A phenylalanine near the N-terminus of the target, a DUF930 domain-containing protein from Microvirga, marks one end of this site. It sits on a helix lined with glutamates, while a strand and nearby loops supply the rest of the surface. The binder is a nanobody, numbered sequentially along its chain.

Target: MLPLFEEETRLEQLCDLEAMAQIAALRLFLPDRVVAYAKADTRIVGDTLIADGAAFRSKRLWYGLSFTCGLSANRQAVESFAFTLGSEIPQRLWEKYNLPDPSLDSD

Starting nanobody: QVQLVESGGGLVQAGGSLRLSCAASGFTFDVWRMEWYRQAPGKEREGVIRMRYNGHGTRYADSVKGRFTISRDNAKNTVYLQMNSLKPEDTAVYYCNVIRPGPTVTDGPYWGQGTQVTVSA

Folding the sequences together gives this model.
């Protein structure tokens, strides 16, 4: 369903909320942003959203993130979630990876 | 507040071209994902093109590949959709939207009112 960008965005937002909760539960970070499509587009296979090139922000720094987000049959809820944290993303790469600079948070 | 205004639609003969604009205000444009959609009468709205901020990895609907191109002018907070080799089946209201990172998740989509494109045989 490549023409359904709107549905992909809805699923990304649902999965990003789960990612933030799962990362926060590790008690190592204070996540306040997730960009599922930072380094690569997300993919949907069946009812699973796959974000191999995601990133999350904690304390104004960005870190790599990869996740698989299993959705319910009606796609209204997350049923399973697996993720891997990556290294801090150097600021010189933020623009390349579609990541906002903290100076832009004022909007 | 975020505002989007589409323009550039009109009536054109098949094989012709149009350039649509999506002018945005009320936010900093430089890291936003931009999308164009269209909706023909009696049909569901469908995605046409998605451009990430950095321009890499632009995705197109198969029906428009090779005919439509996208560009942006960050100084004017404007995205352009160049539509070439237009066909009657491209007739639709065209909408742009923007998706921005929000306080906890991506914020949006924000939609404009749309611009009508009509392609006659």
């Amino acid at each position: 369903m490549l023409p359904l960008f709107e549905e992909e965005t809805r699923l990304e937002q649902l999965c990003d909320l789960e990612a933030m909760a799962q990362i926060a539960a590790l008690r190592l970070f204070l996540p306040d942003r997730v960009v599922a499509y930072a380094k690569a587009d997300t993919r949907i296979v069946g009812d699973t959203l796959i974000a191999d090139g995601a990133a999350f922000r904690s304390k104004r720094l960005w870190y790599g993130l990869s996740f698989t987000c299993g959705l319910s049959a009606n796609r209204q809820a997350v049923e399973s979630f697996a993720f891997t944290l990556g290294s801090e993303i150097p600021q010189r790469l933020w623009e390349k990876y579609n990541l906002p600079d903290p100076s832009l948070d004022s909007d | 507040q975020v505002q989007l205004v589409e323009s550039g639609g009109g009536l054109v003969q098949a094989g012709g071209s149009l350039r649509l604009s999506c002018a945005a205000s009320g936010f900093t444009f430089d890291v936003w994902r931009m999308e164009w959609y269209r909706q023909a009468p009696g049909k569901e709205r469908e995605g046409v093109i998605r451009m990430r901020y950095n321009g890499h990895g632009t995705r197109y609907a198969d029906s428009v590949k090779g005919r439509f191109t996208i560009s942006r002018d960050n100084a004017k907070n404007t995205v352009y959709l160049q539509m070439n080799s237009l066909k009657p089946e491209d007739t639709a209201v065209y909408y742009c939207n923007v998706i921005r990172p929000g306080p906890t998740v991506t914020d949006g989509p924000y939609w404009g009112q749309g611009t009508q494109v009509t392609v006659s045989a």

All structures and effects on binding here are computational predictions, not measurements. At the start, binder R50 and R59 pack on target F5 and pair with E8, while binder R45, R33 and R52 form salt bridges with target E6, E12 and D41, respectively. Each mutant is compared with the template, the best design so far.

I49A with R52K is predicted to be favorable for binding. Binder position 49, in the framework, only grazes target F5 either way. In CDR2, lysine keeps the arginine's contacts with target Y37 and its salt bridge to D41, and adds packing on N98. The slimmer cation may fit better here, though neither substitution is tested alone. This mutant becomes the template.

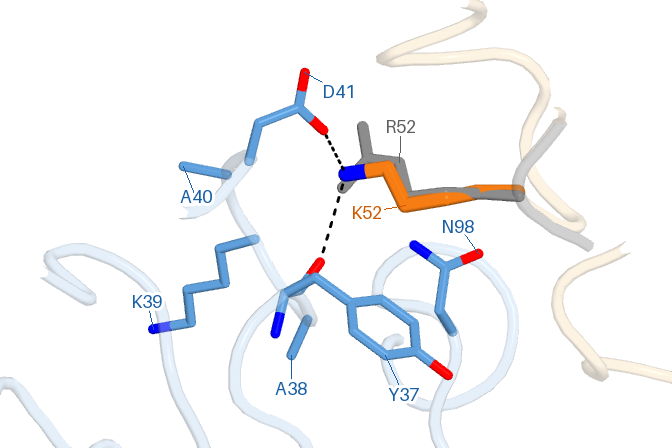
R52K near target Y37, D41 and N98, with the old side chain gray, the new one orange and target residues blue. Throughout, dashed lines are the polar contacts of just the one model drawn; the discussion ignores those that don't recur across predictions.

Once R50Y, Y53R, G102R and G108V are made, the predicted interaction is severely undermined. No reliable complex emerges. In the template, binder R50 engages target F5, E8 and T9, Y53 hydrogen-bonds to target E95, and the G108 backbone bonds to target Q13. Losing these bonds or crowding CDR3 at its glycines could be responsible.

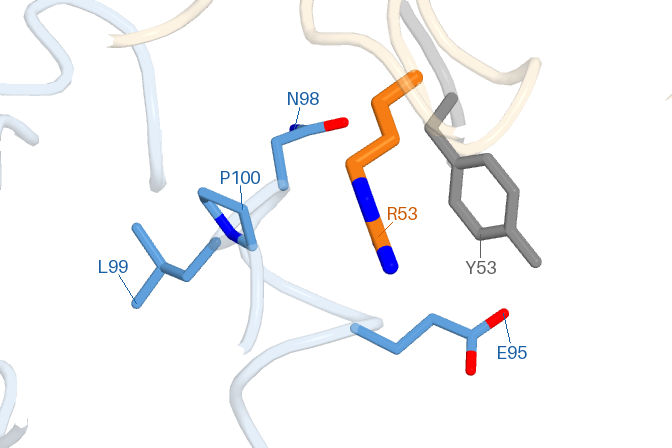
Y53R with target E95, N98, L99 and P100.

Checked in silico, P101L looks like a downgrade. The CDR3 proline packs on target V35 and P100, whereas leucine keeps only P100. Binder Y53 also loses its hydrogen bond to target E95, although binder N54 gains one to that residue's backbone. The proline ring may help set the shape of the loop.

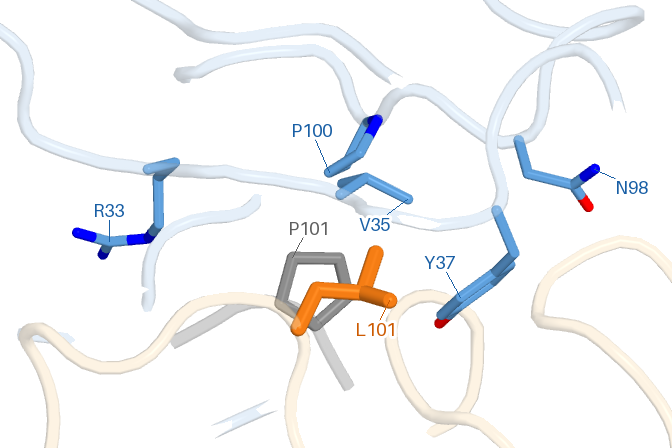
P101L among target R33, V35, Y37, N98 and P100.

The modelled interface after P101I is plausibly less stable. Isoleucine keeps target V35 and adds a backbone hydrogen bond to target R33, but lets go of P100. The bond from binder Y53 to target E95 disappears again. Hydrophobicity alone seems insufficient to replace this proline.

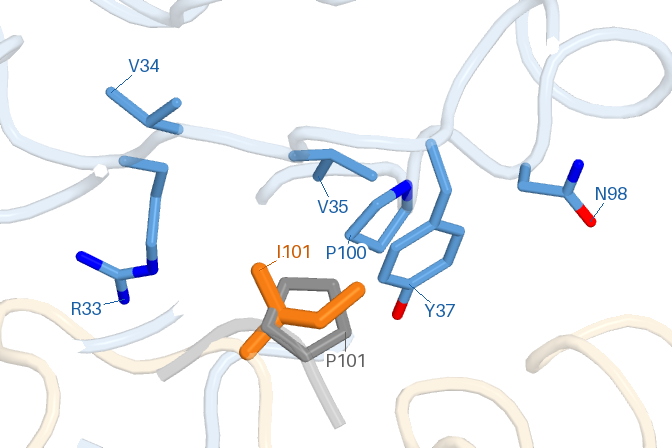
P101I among target R33, V35, Y37 and P100.

G102A loosens the binder's predicted grip. Both glycine and alanine lie at the fringe of target R33. Elsewhere, new hydrogen bonds reach target L104 and T9, while binder V31 loses target N98 and binder Y53 loses its bond to target E95. Such spread from one methyl group suggests that CDR3 needs glycine's small size or backbone freedom.

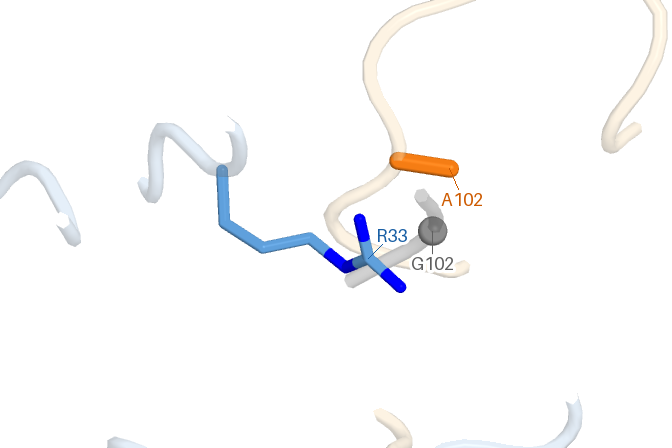
G102A beside target R33.

The E46Q, G47K mutant is computed to be a much weaker binder. Its placement on the target is uncertain. Both framework positions originally skim the target's N-terminal segment, E46 near P3 and G47 near P3, L4 and F5. A lysine may not fit there, but its effect cannot be separated from that of E46Q.

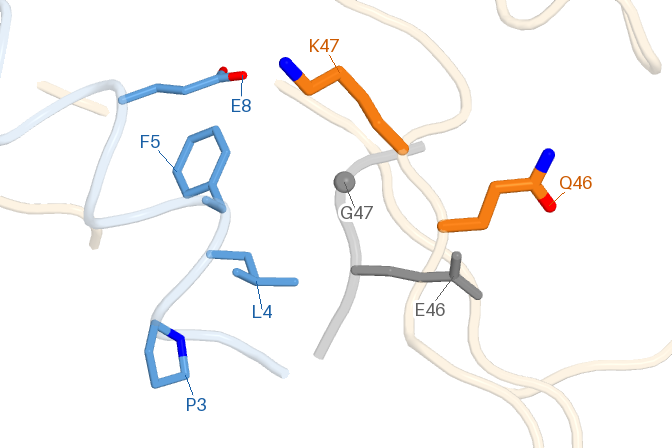
G47K and E46Q near target P3, L4, F5 and E8.

G47F alone is predicted to be strongly unfavorable. Again no dependable pose is found. An aromatic ring might seem a natural partner for target L4 and F5, yet the result suggests that glycine's value is the room it leaves for them.

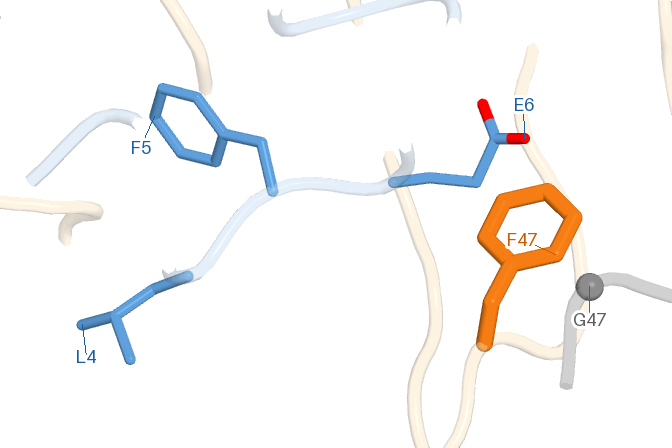
G47F beside target L4, F5 and E6.

With F27G, the predicted interaction is about as strong as in the template. The CDR1 phenylalanine packs on target D107, the C-terminal residue, and glycine makes no lasting contact. That peripheral packing appears dispensable. The template keeps F27.

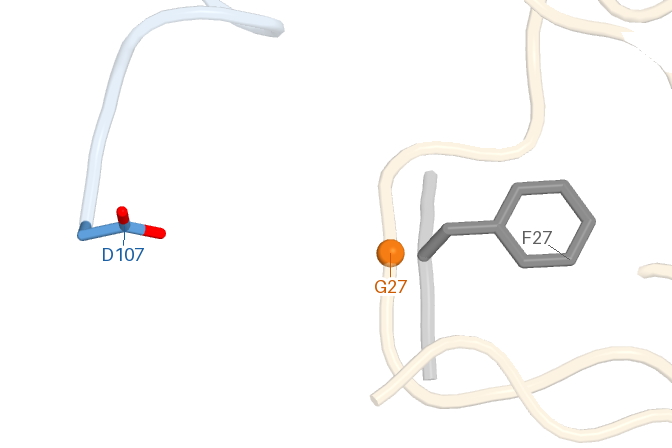
F27G near target D107.

In silico, V48L looks like an upgrade. Either framework side chain only brushes target F5. Farther off, binder P103 gains packing on target M20, and binder D30 is no longer close to the like-charged target E95. That repulsion also vanishes in mutants that do not improve, so the contacts leave the gain largely unexplained. V48L joins the template.

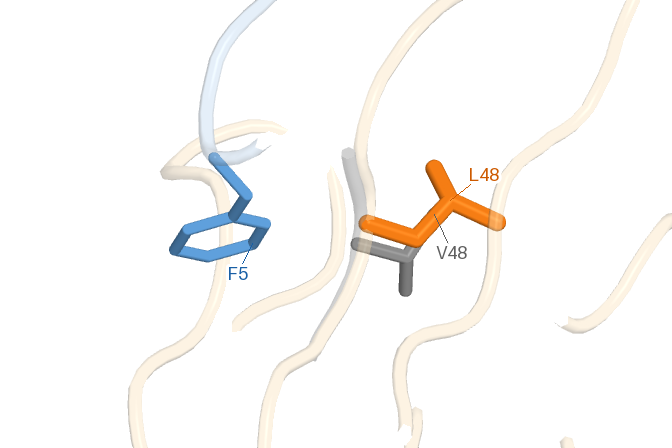
V48L near target F5.

After Y53S, the computed interface is plausibly less stable. The CDR2 tyrosine packs on and hydrogen-bonds to target E95. Serine gives up both, keeping the backbone bond to target N98 and adding another bond to that residue. Binder P101 also loses its packing on target P100. In this template, the exchange apparently does not pay.

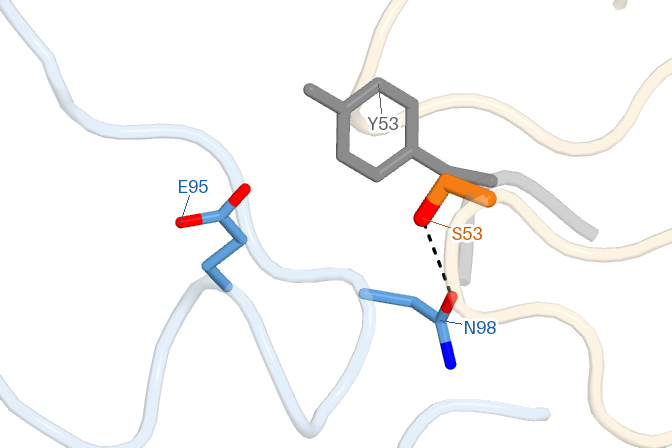
Y53S with target E95 and N98.

D30Y, R50I, P101M and G102W together greatly loosen the predicted grip. The complex cannot be modelled with confidence. Binder D30 has only a marginal contact with target P100 to lose, but isoleucine cannot reproduce R50's salt bridge to target E8. The two CDR3 substitutions also put bulk at positions already sensitive to change, so several causes are possible.

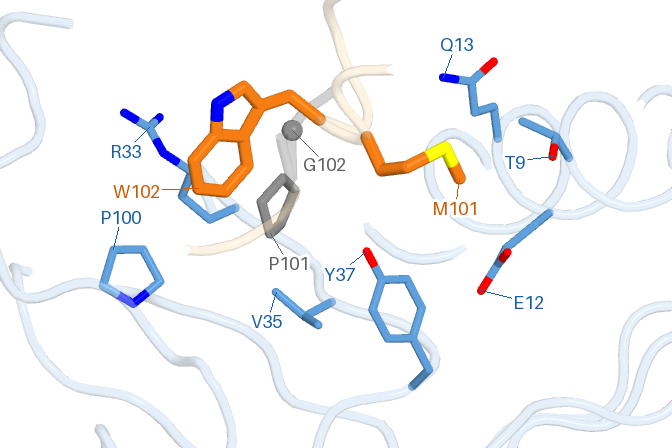
P101M and G102W near target Q13, R33, V35, Y37 and P100.

The G47E, Y53F, P101D, P103F mutant is predicted to bind far more weakly. Binder E47 gains packing on target L4 and F5 and bonds to the nearby backbone, but sits close to target E6, which binder Y37 no longer contacts. Binder D101 likewise bonds to target Y37 while approaching E12. F53 loses the tyrosine's bonds to target E95 and N98, and F103 trades target L17 and M20 for R33. Placing acids beside acids may outweigh the new contacts.

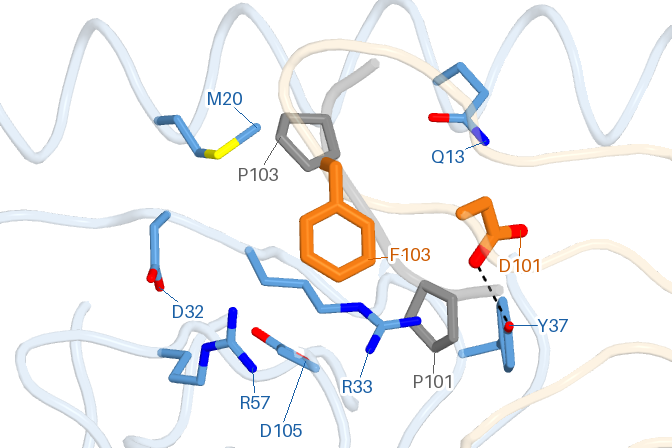
P101D and P103F near target Q13, M20, D32, R33 and Y37.

The combination Y53T, I99L, P103N and V105E is favorable by prediction. Binder T53 has no persistent contact, L99 loses the isoleucine's packing on target T9, and N103 packs on target R33 in place of L17 and M20. Position 105 makes no stable contact before or after. Elsewhere, binder D30 bonds to the backbone of target D101, binder V31 packs on target E95 and binder Y37 packs on target F5, while R50 loses its bond to target T9 and N54 its hold on target N98.

The binder may be settling into a slightly different fit, and no single substitution can take the credit. Evidently the tyrosine at 53 is not essential in this setting. All four substitutions enter the template.

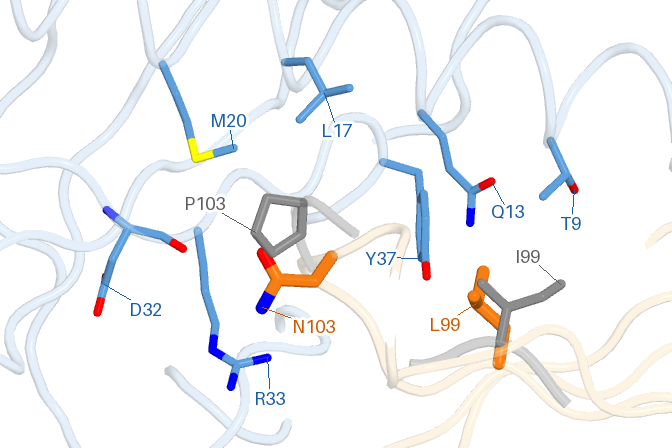
P103N and I99L near target T9, Q13, L17, M20, R33 and Y37.

Once V31A, G47L, K52S and T104S are made, the computed interaction is badly undermined. No convincing arrangement is found. Binder V31 had packed on target E95, N98 and P100, K52 had paired with target D41, and T104 had only skirted target Q13 and L17. Shortening the first two could cost real contacts, while leucine fills the space at 47 beside target F5.

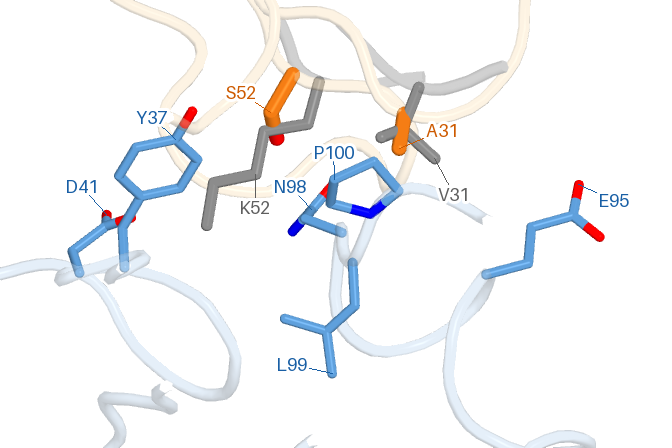
V31A and K52S near target Y37, D41, E95, N98 and P100.

Checked in silico, K52R with N54D, P101I and T104S looks like a major downgrade. Binder R52 bonds to the backbone of target Y37 but lacks the D41 salt bridge, which arginine did make in the starting design. I101 picks up target R33 but loses target Y37 and N98, and binder R100 loses its salt bridge to target D105. Positions 54 and 104 contribute little contact before or after. The losses suggest that both CDR2 and CDR3 sit less well.

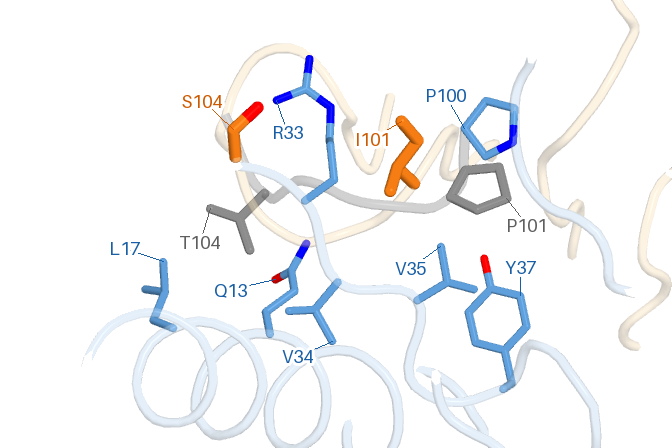
P101I and T104S near target Q13, L17, R33, V35, Y37 and P100.

With P101D alone, the predicted interface is plausibly far less stable. Proline packs on target V35, Y37, N98 and P100. Aspartate keeps the first two and hydrogen-bonds to target Y37, but lies close to target E12 and D16. Binder V31 also shifts from target E95 and N98 to L104. Charge repulsion probably adds to the cost of losing the proline ring.

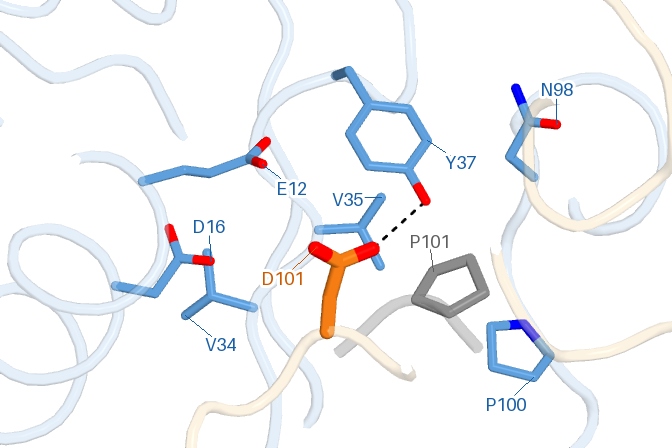
P101D near target E12, D16, V35, Y37, N98 and P100.

A49F with R50T loosens the modelled grip. Binder position 49 remains marginal to target F5. Threonine at 50 still packs on F5, but loses arginine's hydrogen bond to its backbone and the salt bridge to target E8. Those losses are a likely cause, although a bulky framework residue at 49 could contribute.

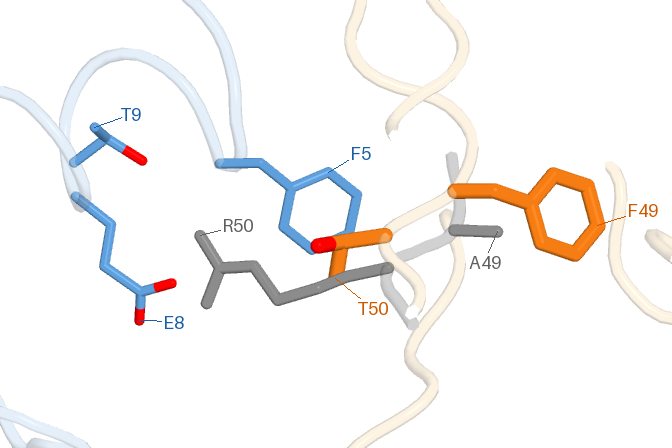
R50T and A49F near target F5, E8 and T9.

The best design overall carries V48L, I49A, R52K, Y53T, I99L, P103N and V105E. It is predicted to bind far better than the starting nanobody, with a confidently modelled interface.

Final nanobody: QVQLVESGGGLVQAGGSLRLSCAASGFTFDVWRMEWYRQAPGKEREGLARMKTNGHGTRYADSVKGRFTISRDNAKNTVYLQMNSLKPEDTAVYYCNVLRPGNTETDGPYWGQGTQVTVSA

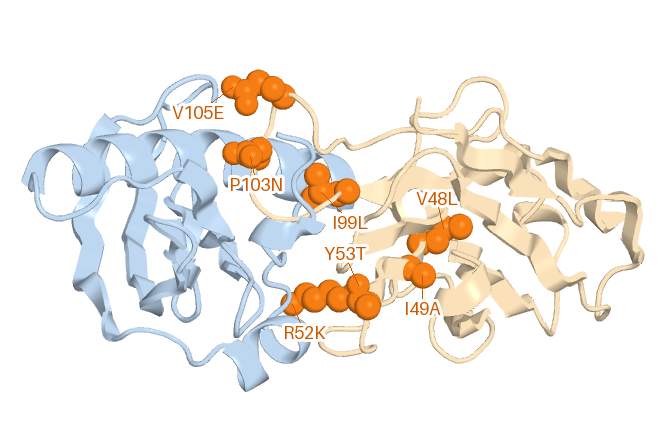
The final complex, target pale blue and binder pale orange, with side chains that differ from the start as orange spheres.

For this target, the predictions favor a binder that meets its acids with long, positively charged side chains. Binder R45 pairs with target E6, R50 and R59 with E8, R33 with E12, K52 with D41, and R100 with D105, while binder D107 pairs with target R33. Around target F5 and E6, packing comes from the binder's aromatic Y37 and W111 and from R50 and R59. These contacts describe the modelled interface, but none of these positions is tested on its own.

The clearest preferences are for shape: glycine at binder 47 beside the target's N-terminal segment, proline at 101 against target V35, Y37, N98 and P100, and glycine at 102. Leucine at 48 helps for unclear reasons. The small hydrophobic V31 packs on the target's E95 to P100 stretch, position 27 tolerates losing its side chain, and the needs of position 53 seem to depend on context. The predictions argue against bulk at 47 or 102, replacing P101, giving up the arginine at 50, and placing acids near target E6, E12 or D16, even when they bring new hydrogen bonds.